# Fitting an antibody to a bacterial STAS domain protein

The site on this bacterial STAS domain-containing protein poses a mixed chemical problem: acidic and basic side chains lie among aromatic rings, small residues and exposed backbone. An antibody Fv must cover the nonpolar surface while finding partners for the polar groups it shields from water.

Target sequence: MLRITPLSQTEEETVIRIEGQVTGADVVLVDQEIQARFEQTRRLILDLQGLKHIDREGLHMLKRWSANALVLRGSSPFVRTLLDNHGLSGGLEQVEG

Starting Fv: VH: EVQLVQSGAEVKKPGASVKVSCKASGYTDKYYAIYWVRQAPGQGLEWIGEIGIYYGAKNFNEKFKSRATLTVDTSTSTAYLELSSLRSEDTAVYYCARIFRENYWGQGTLVTVSS VL: DIQMTQSPSSLSASVGDRVTITCKASQNVYKQLAWFQQKPGKAPKGLIRSASTLYSGVPSRFSGSGSGTDFTLTISSLQPEDFATYYCQQGYSIPYTFGQGTKVEIK

All structures and binding effects here are computed predictions, with no experimental measurements behind them. Antibody residues are marked heavy or light, and numbering runs sequentially along each chain. Each mutant is made from, and compared with, the baseline, meaning the best design so far.

## CDR-L1 and target D31

Problem: Light Q32 hydrogen-bonds to target D31 and rests against target Q35. What does light Q32E do?

Solution: It is computed to be strongly unfavorable and is dropped. No reliable pose emerges, but a likely cause is that glutamate loses the amide's hydrogen-bond donor and brings negative charge beside an aspartate.

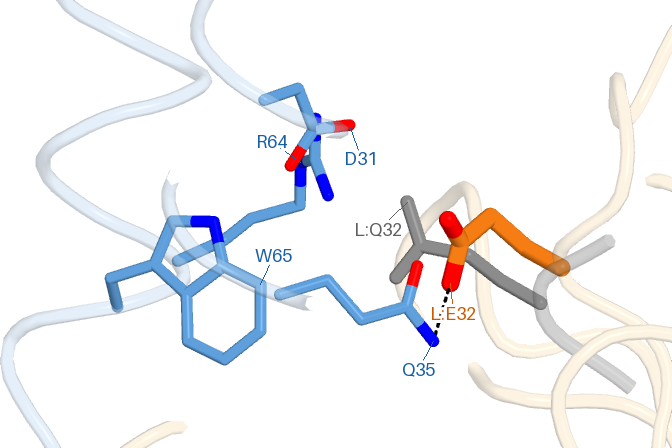
Light Q32E near target D31, Q35, R64 and W65, with the old side chain gray, the new one orange and target residues blue. In every panel, a dashed line is a polar contact in that particular model; only those that persist from model to model count as bonds in the text.

Problem: How does light Q32Y fare at the same spot, where glutamine meets target D31 and Q35?

Solution: This mutant is computed to be unfavorable, so glutamine stays. Its pose is uncertain. Tyrosine can donate a hydrogen bond, but its bulky ring probably cannot reproduce the amide's geometry.

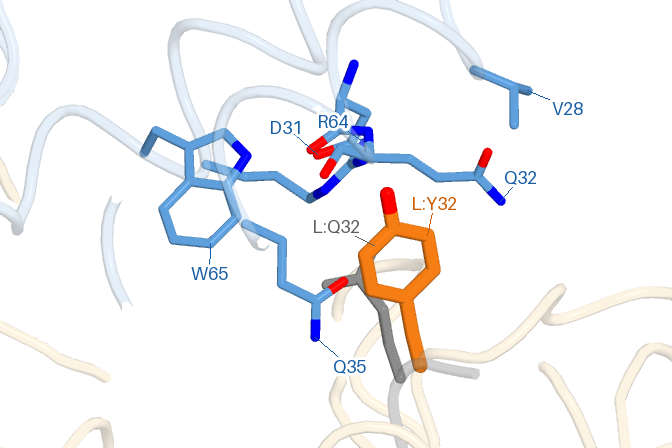
Light Q32Y with target V28, D31, Q35 and W65.

## Around target F38, R42 and R43

Problem: Heavy Y55 lies against target V71, G90 and G91. Heavy R101 hydrogen-bonds to the backbone of target F38 and T41 and touches target E39. What follows from heavy Y55Q+R101D?

Solution: The pair is computed to be unfavorable and is set aside, with no dependable pose. Aspartate cannot donate arginine's hydrogen bonds and might repel target E39, although the two mutations' effects cannot be separated.

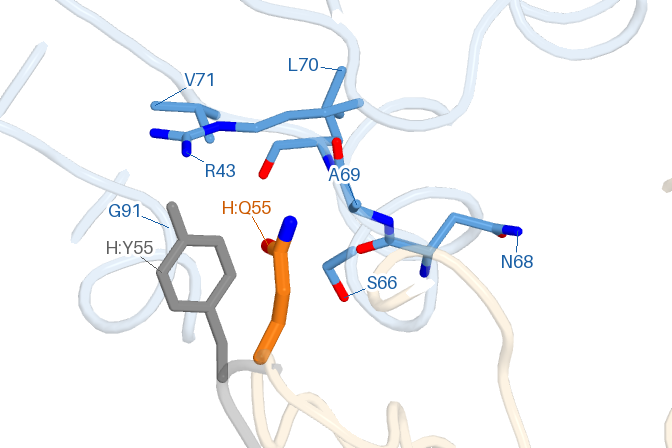
Heavy Y55Q, laid onto the earlier design's pose, near target S66, V71 and G91.

Problem: Heavy Y31, in CDR-H1, sits against target R42, R43 and A69. What is the effect of heavy Y31H?

Solution: The effect is computed to be unfavorable, and tyrosine remains. The new contacts are uncertain, but the smaller ring may cover the arginines less well.

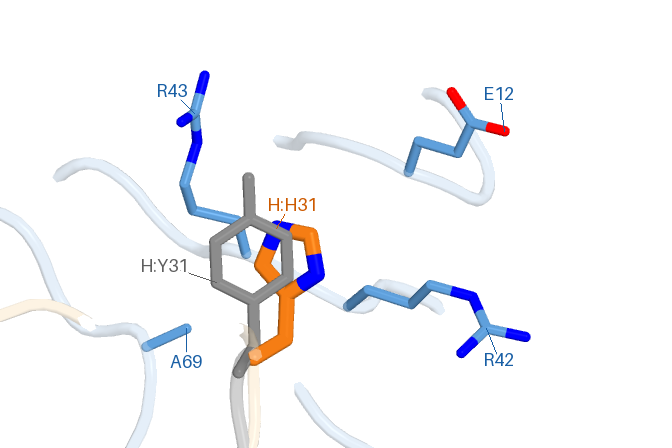
Heavy Y31H beside target E12, R42, R43 and A69.

Problem: Light K31 only grazes target Q35, while light R49, in the framework, forms a salt bridge with target E39. How does light K31Y+R49K compare?

Solution: It is computed to be roughly neutral and is not kept. Light Y31 contacts target Q32 and hydrogen-bonds to its backbone, and light K49 preserves the salt bridge. Heavy K58 and N59 lose hydrogen bonds to target K63, however, so gains and losses may cancel.

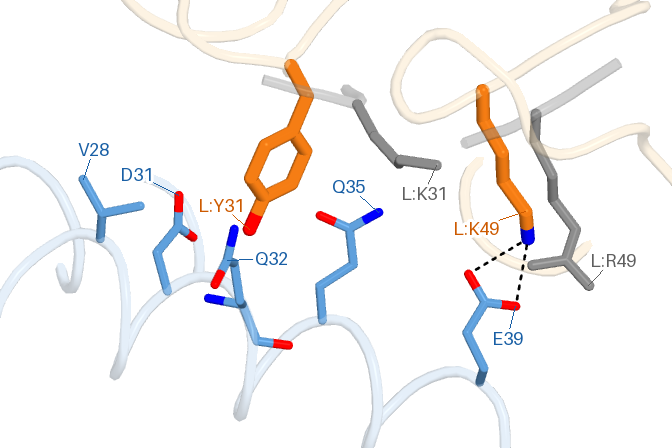
Light K31Y+R49K with target Q32, Q35 and E39.

Problem: What happens when heavy Y31M puts a flexible side chain where the ring meets target R42, R43 and A69?

Solution: The mutation is computed to be strongly unfavorable and is discarded. No pose can be trusted. Together with the histidine result, this suggests that the flat, charged ends of the arginines prefer a broad aromatic face.

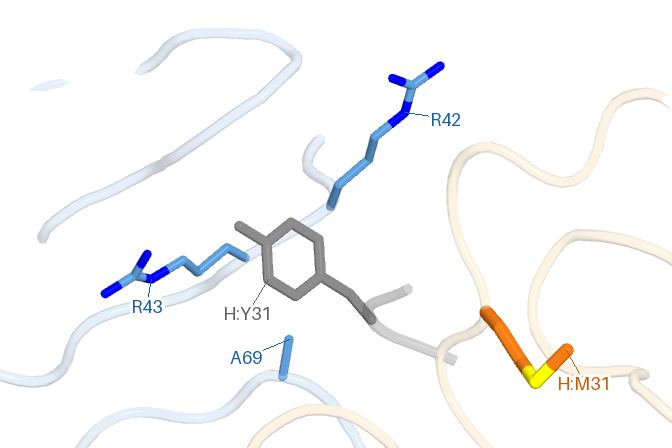
Heavy Y31M, laid onto the earlier design's pose, beside target R42, R43 and A69.

Problem: Heavy F100, in CDR-H3, nestles against target F38 and W65, and light Y30 covers target V28. What comes of heavy F100T + light Y30W?

Solution: Together they are computed to be strongly unfavorable, and the baseline stands. The pose is unresolved. Lost aromatic packing at heavy position 100 is a plausible cause, but this mutant alone cannot assign blame.

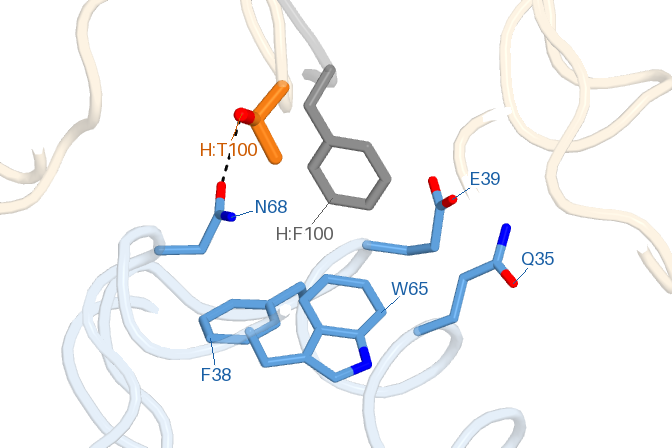
Heavy F100T with target F38, W65 and N68.

## CDR-H2 and the light-chain loops

Problem: Heavy Y55 spreads its ring over target V71, G90 and G91. What does heavy Y55N do?

Solution: It is computed to be favorable and becomes the baseline. Heavy N55 hydrogen-bonds to the backbone of target S66. A short amide that satisfies exposed backbone seems to suit this spot better than a large ring.

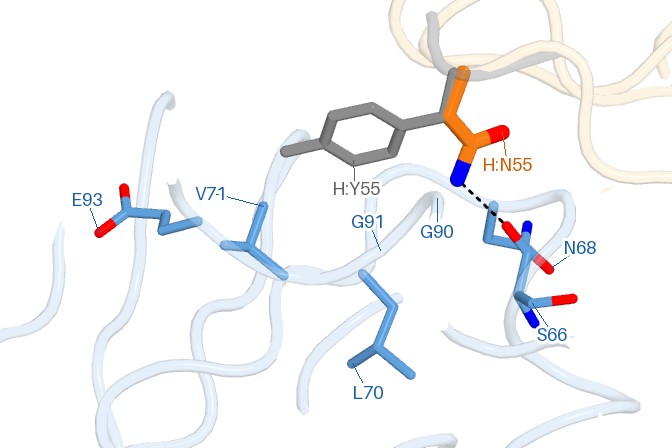
Heavy Y55N among target S66, V71, G90 and G91.

Problem: Heavy K58 hydrogen-bonds through its backbone to target K63. What is the result of reversing its charge with heavy K58E?

Solution: The reversal is computed to make little difference, so lysine stays. The hydrogen bond persists, presumably because it does not depend on the side chain.

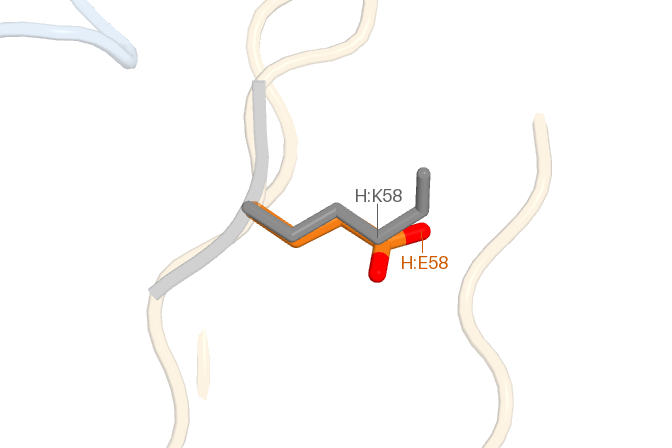
Heavy K58E, with no target residue close enough to be drawn.

Problem: Light Y30 leans on target V28. How does light Y30W fare alone?

Solution: It is computed to be about neutral and is not adopted. Tryptophan covers the same valine, so either ring appears to serve. This points to heavy F100T as the likelier liability in the earlier pair, though the baseline has since changed.

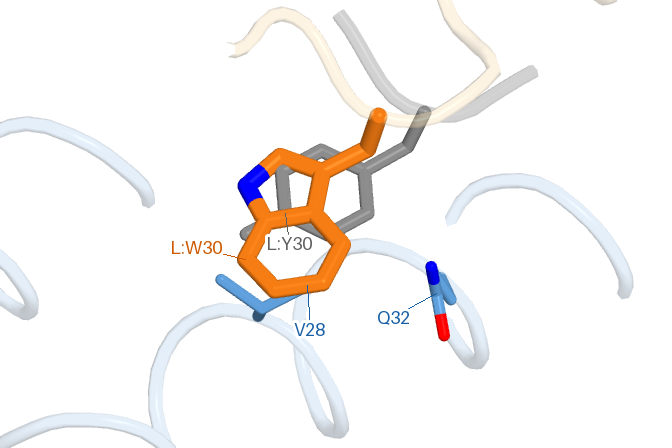
Light Y30W beside target V28 and Q32.

Problem: In CDR-L3, light G91 just brushes target R64, and light Y96 lies against it. What follows from light G91S+Y96R?

Solution: The pair is computed to be favorable, and both mutations join the baseline. Light R96 hydrogen-bonds to the backbone of target R64, while light S91 still makes scant contact. Light Y92 gains packing against that arginine, and light Q32 loses a hydrogen bond to target Q35. Reaching the backbone may outweigh the cost of bringing like charges together, but neither mutation can be credited alone.

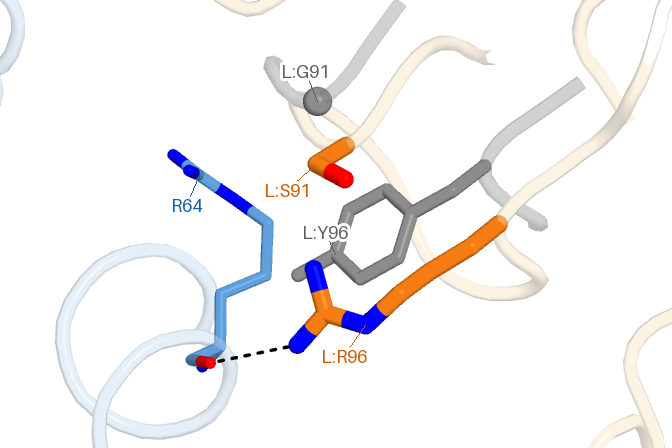
Light G91S+Y96R around target R64.

## Heavy-chain loops along target W65 to V71

Problem: Heavy G52, in CDR-H2, makes only glancing contact with target A67. What happens with heavy G52N?

Solution: This mutant is computed to be strongly unfavorable, so glycine stays. Heavy N52 hydrogen-bonds to the backbone of target S66 and N68, but the pose shifts. Despite gains that include a salt bridge from heavy D29 to target R43, heavy N55 and A57 lose their hold on target S66. There is probably too little room for the side chain without displacing the loop.

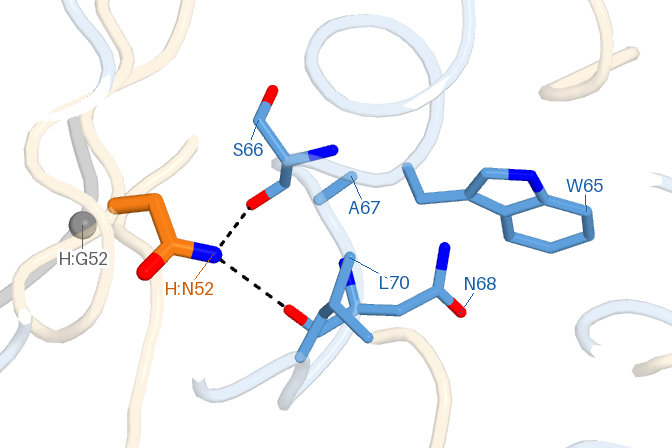
Heavy G52N near target S66, A67 and N68, with the old binder laid onto the new pose.

Problem: Heavy Y54 both touches and hydrogen-bonds to target R43. How does heavy Y54H compare?

Solution: Histidine is computed to be favorable and is carried forward. It hydrogen-bonds to the backbone of target L70. Elsewhere, heavy F100 gains contact with target N68, heavy R101 bonds to the backbone of target F38, and light Q32 meets target W65, while light S50 loses its bond to target Q35. The smaller ring may let the whole Fv settle more snugly.

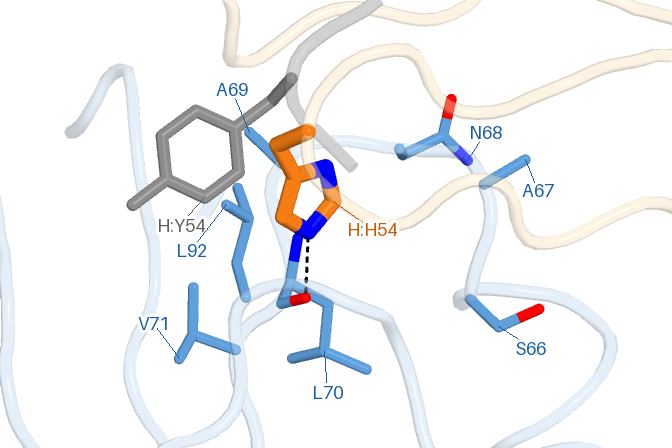
Heavy Y54H with target A69, L70 and V71.

Problem: Heavy F100 now contacts target F38, W65 and N68. What does heavy F100N do?

Solution: It is computed to be unfavorable and is dropped. Asparagine only skims target A67 and N68. Among other rearrangements, light Y30 leaves target V28 and light Q32 loses its bond to target D31. A small polar group apparently cannot replace the ring against this aromatic patch.

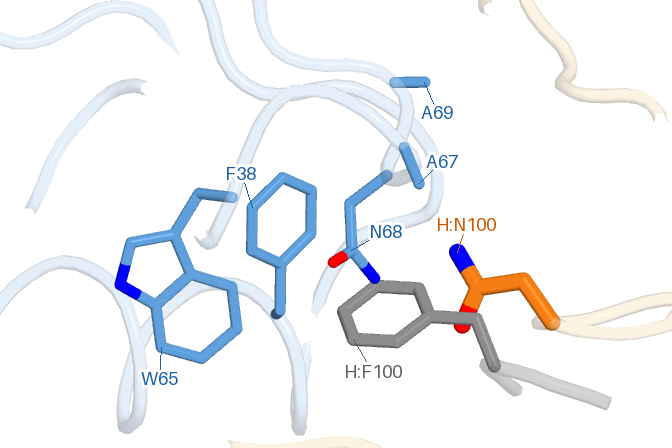
Heavy F100N with target F38, W65, A67 and N68.

Problem: Heavy N55 bonds to the backbone of target S66 and touches target G90. With histidine now next door, what is the effect of heavy N55Y?

Solution: The reversion is computed to be unfavorable, so asparagine remains. Tyrosine rests on target V71, and heavy Y31 and Y32 gain contacts, but the bond to target S66 disappears, as does that from heavy H54 to target L70. Those backbone bonds seem to be worth more than the replacements.

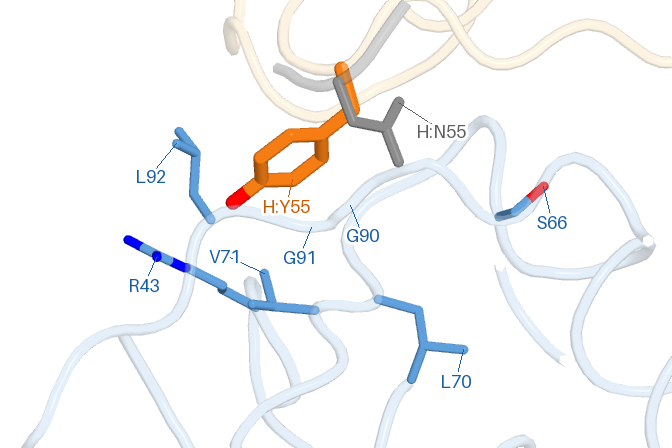
Heavy N55Y among target S66, L70, V71 and G90.

Problem: How does heavy F100L fare, placing leucine where the ring meets target F38, W65 and N68?

Solution: Leucine is computed to be unfavorable and is not kept. It retains contact with target N68 but loses both aromatic partners, although heavy R101 gains packing against target F38 and R42. Hydrophobicity alone appears insufficient, and the ring's reach and flat shape probably matter.

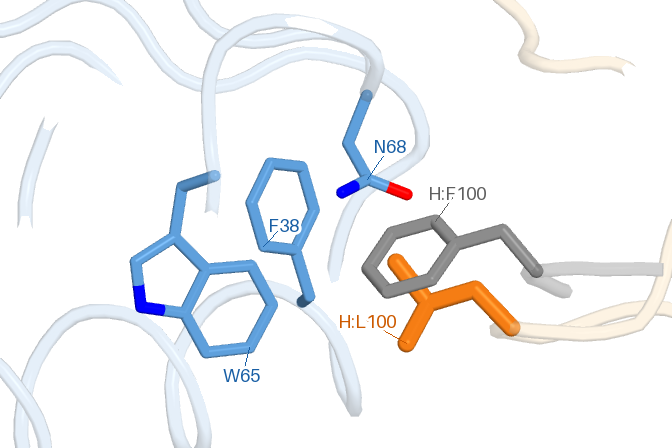
Heavy F100L beside target F38, W65 and N68.

## The whole interface

The best design carries heavy Y54H+Y55N and light G91S+Y96R. Relative to the start, this combination is computed to be strongly favorable, and its interface is predicted with confidence.

Final Fv: VH: EVQLVQSGAEVKKPGASVKVSCKASGYTDKYYAIYWVRQAPGQGLEWIGEIGIHNGAKNFNEKFKSRATLTVDTSTSTAYLELSSLRSEDTAVYYCARIFRENYWGQGTLVTVSS VL: DIQMTQSPSSLSASVGDRVTITCKASQNVYKQLAWFQQKPGKAPKGLIRSASTLYSGVPSRFSGSGSGTDFTLTISSLQPEDFATYYCQQSYSIPRTFGQGTKVEIK

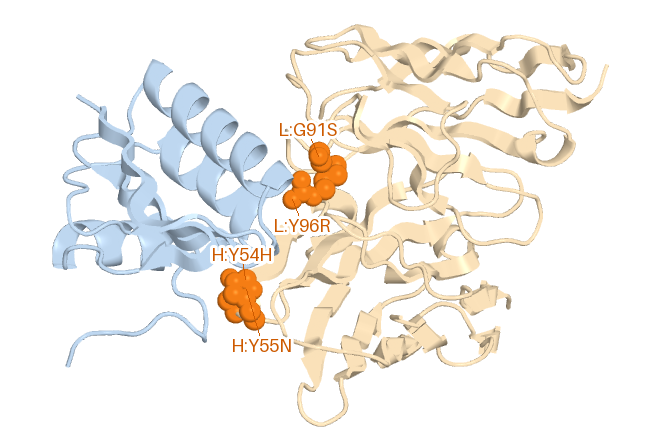
The final complex, with the target pale blue, the binder pale orange and side chains that differ from the start as orange spheres.

The predictions favor aromatic rings at heavy Y31, against target R43 and V71, and at heavy F100, against target F38, W65 and N68. At light position 30, either tyrosine or tryptophan can cover target V28.

They also favor polar side chains that reach the target's backbone: heavy H54 to target L70, heavy N55 to target S66, heavy R101 to target F38 and T41, and light R96, tested only alongside light S91, to target R64. Target D31 is best matched by the amide of light Q32. Salt bridges join target E39 to a basic residue at light position 49, and target R42 to heavy D29 and E102.

The predictions argue against an acid or a bulky ring at light position 32, smaller or nonaromatic replacements at heavy positions 31 and 100, and tyrosine at heavy position 55. They favor leaving heavy G52 small, since new hydrogen bonds may not repay the displacement of neighboring contacts.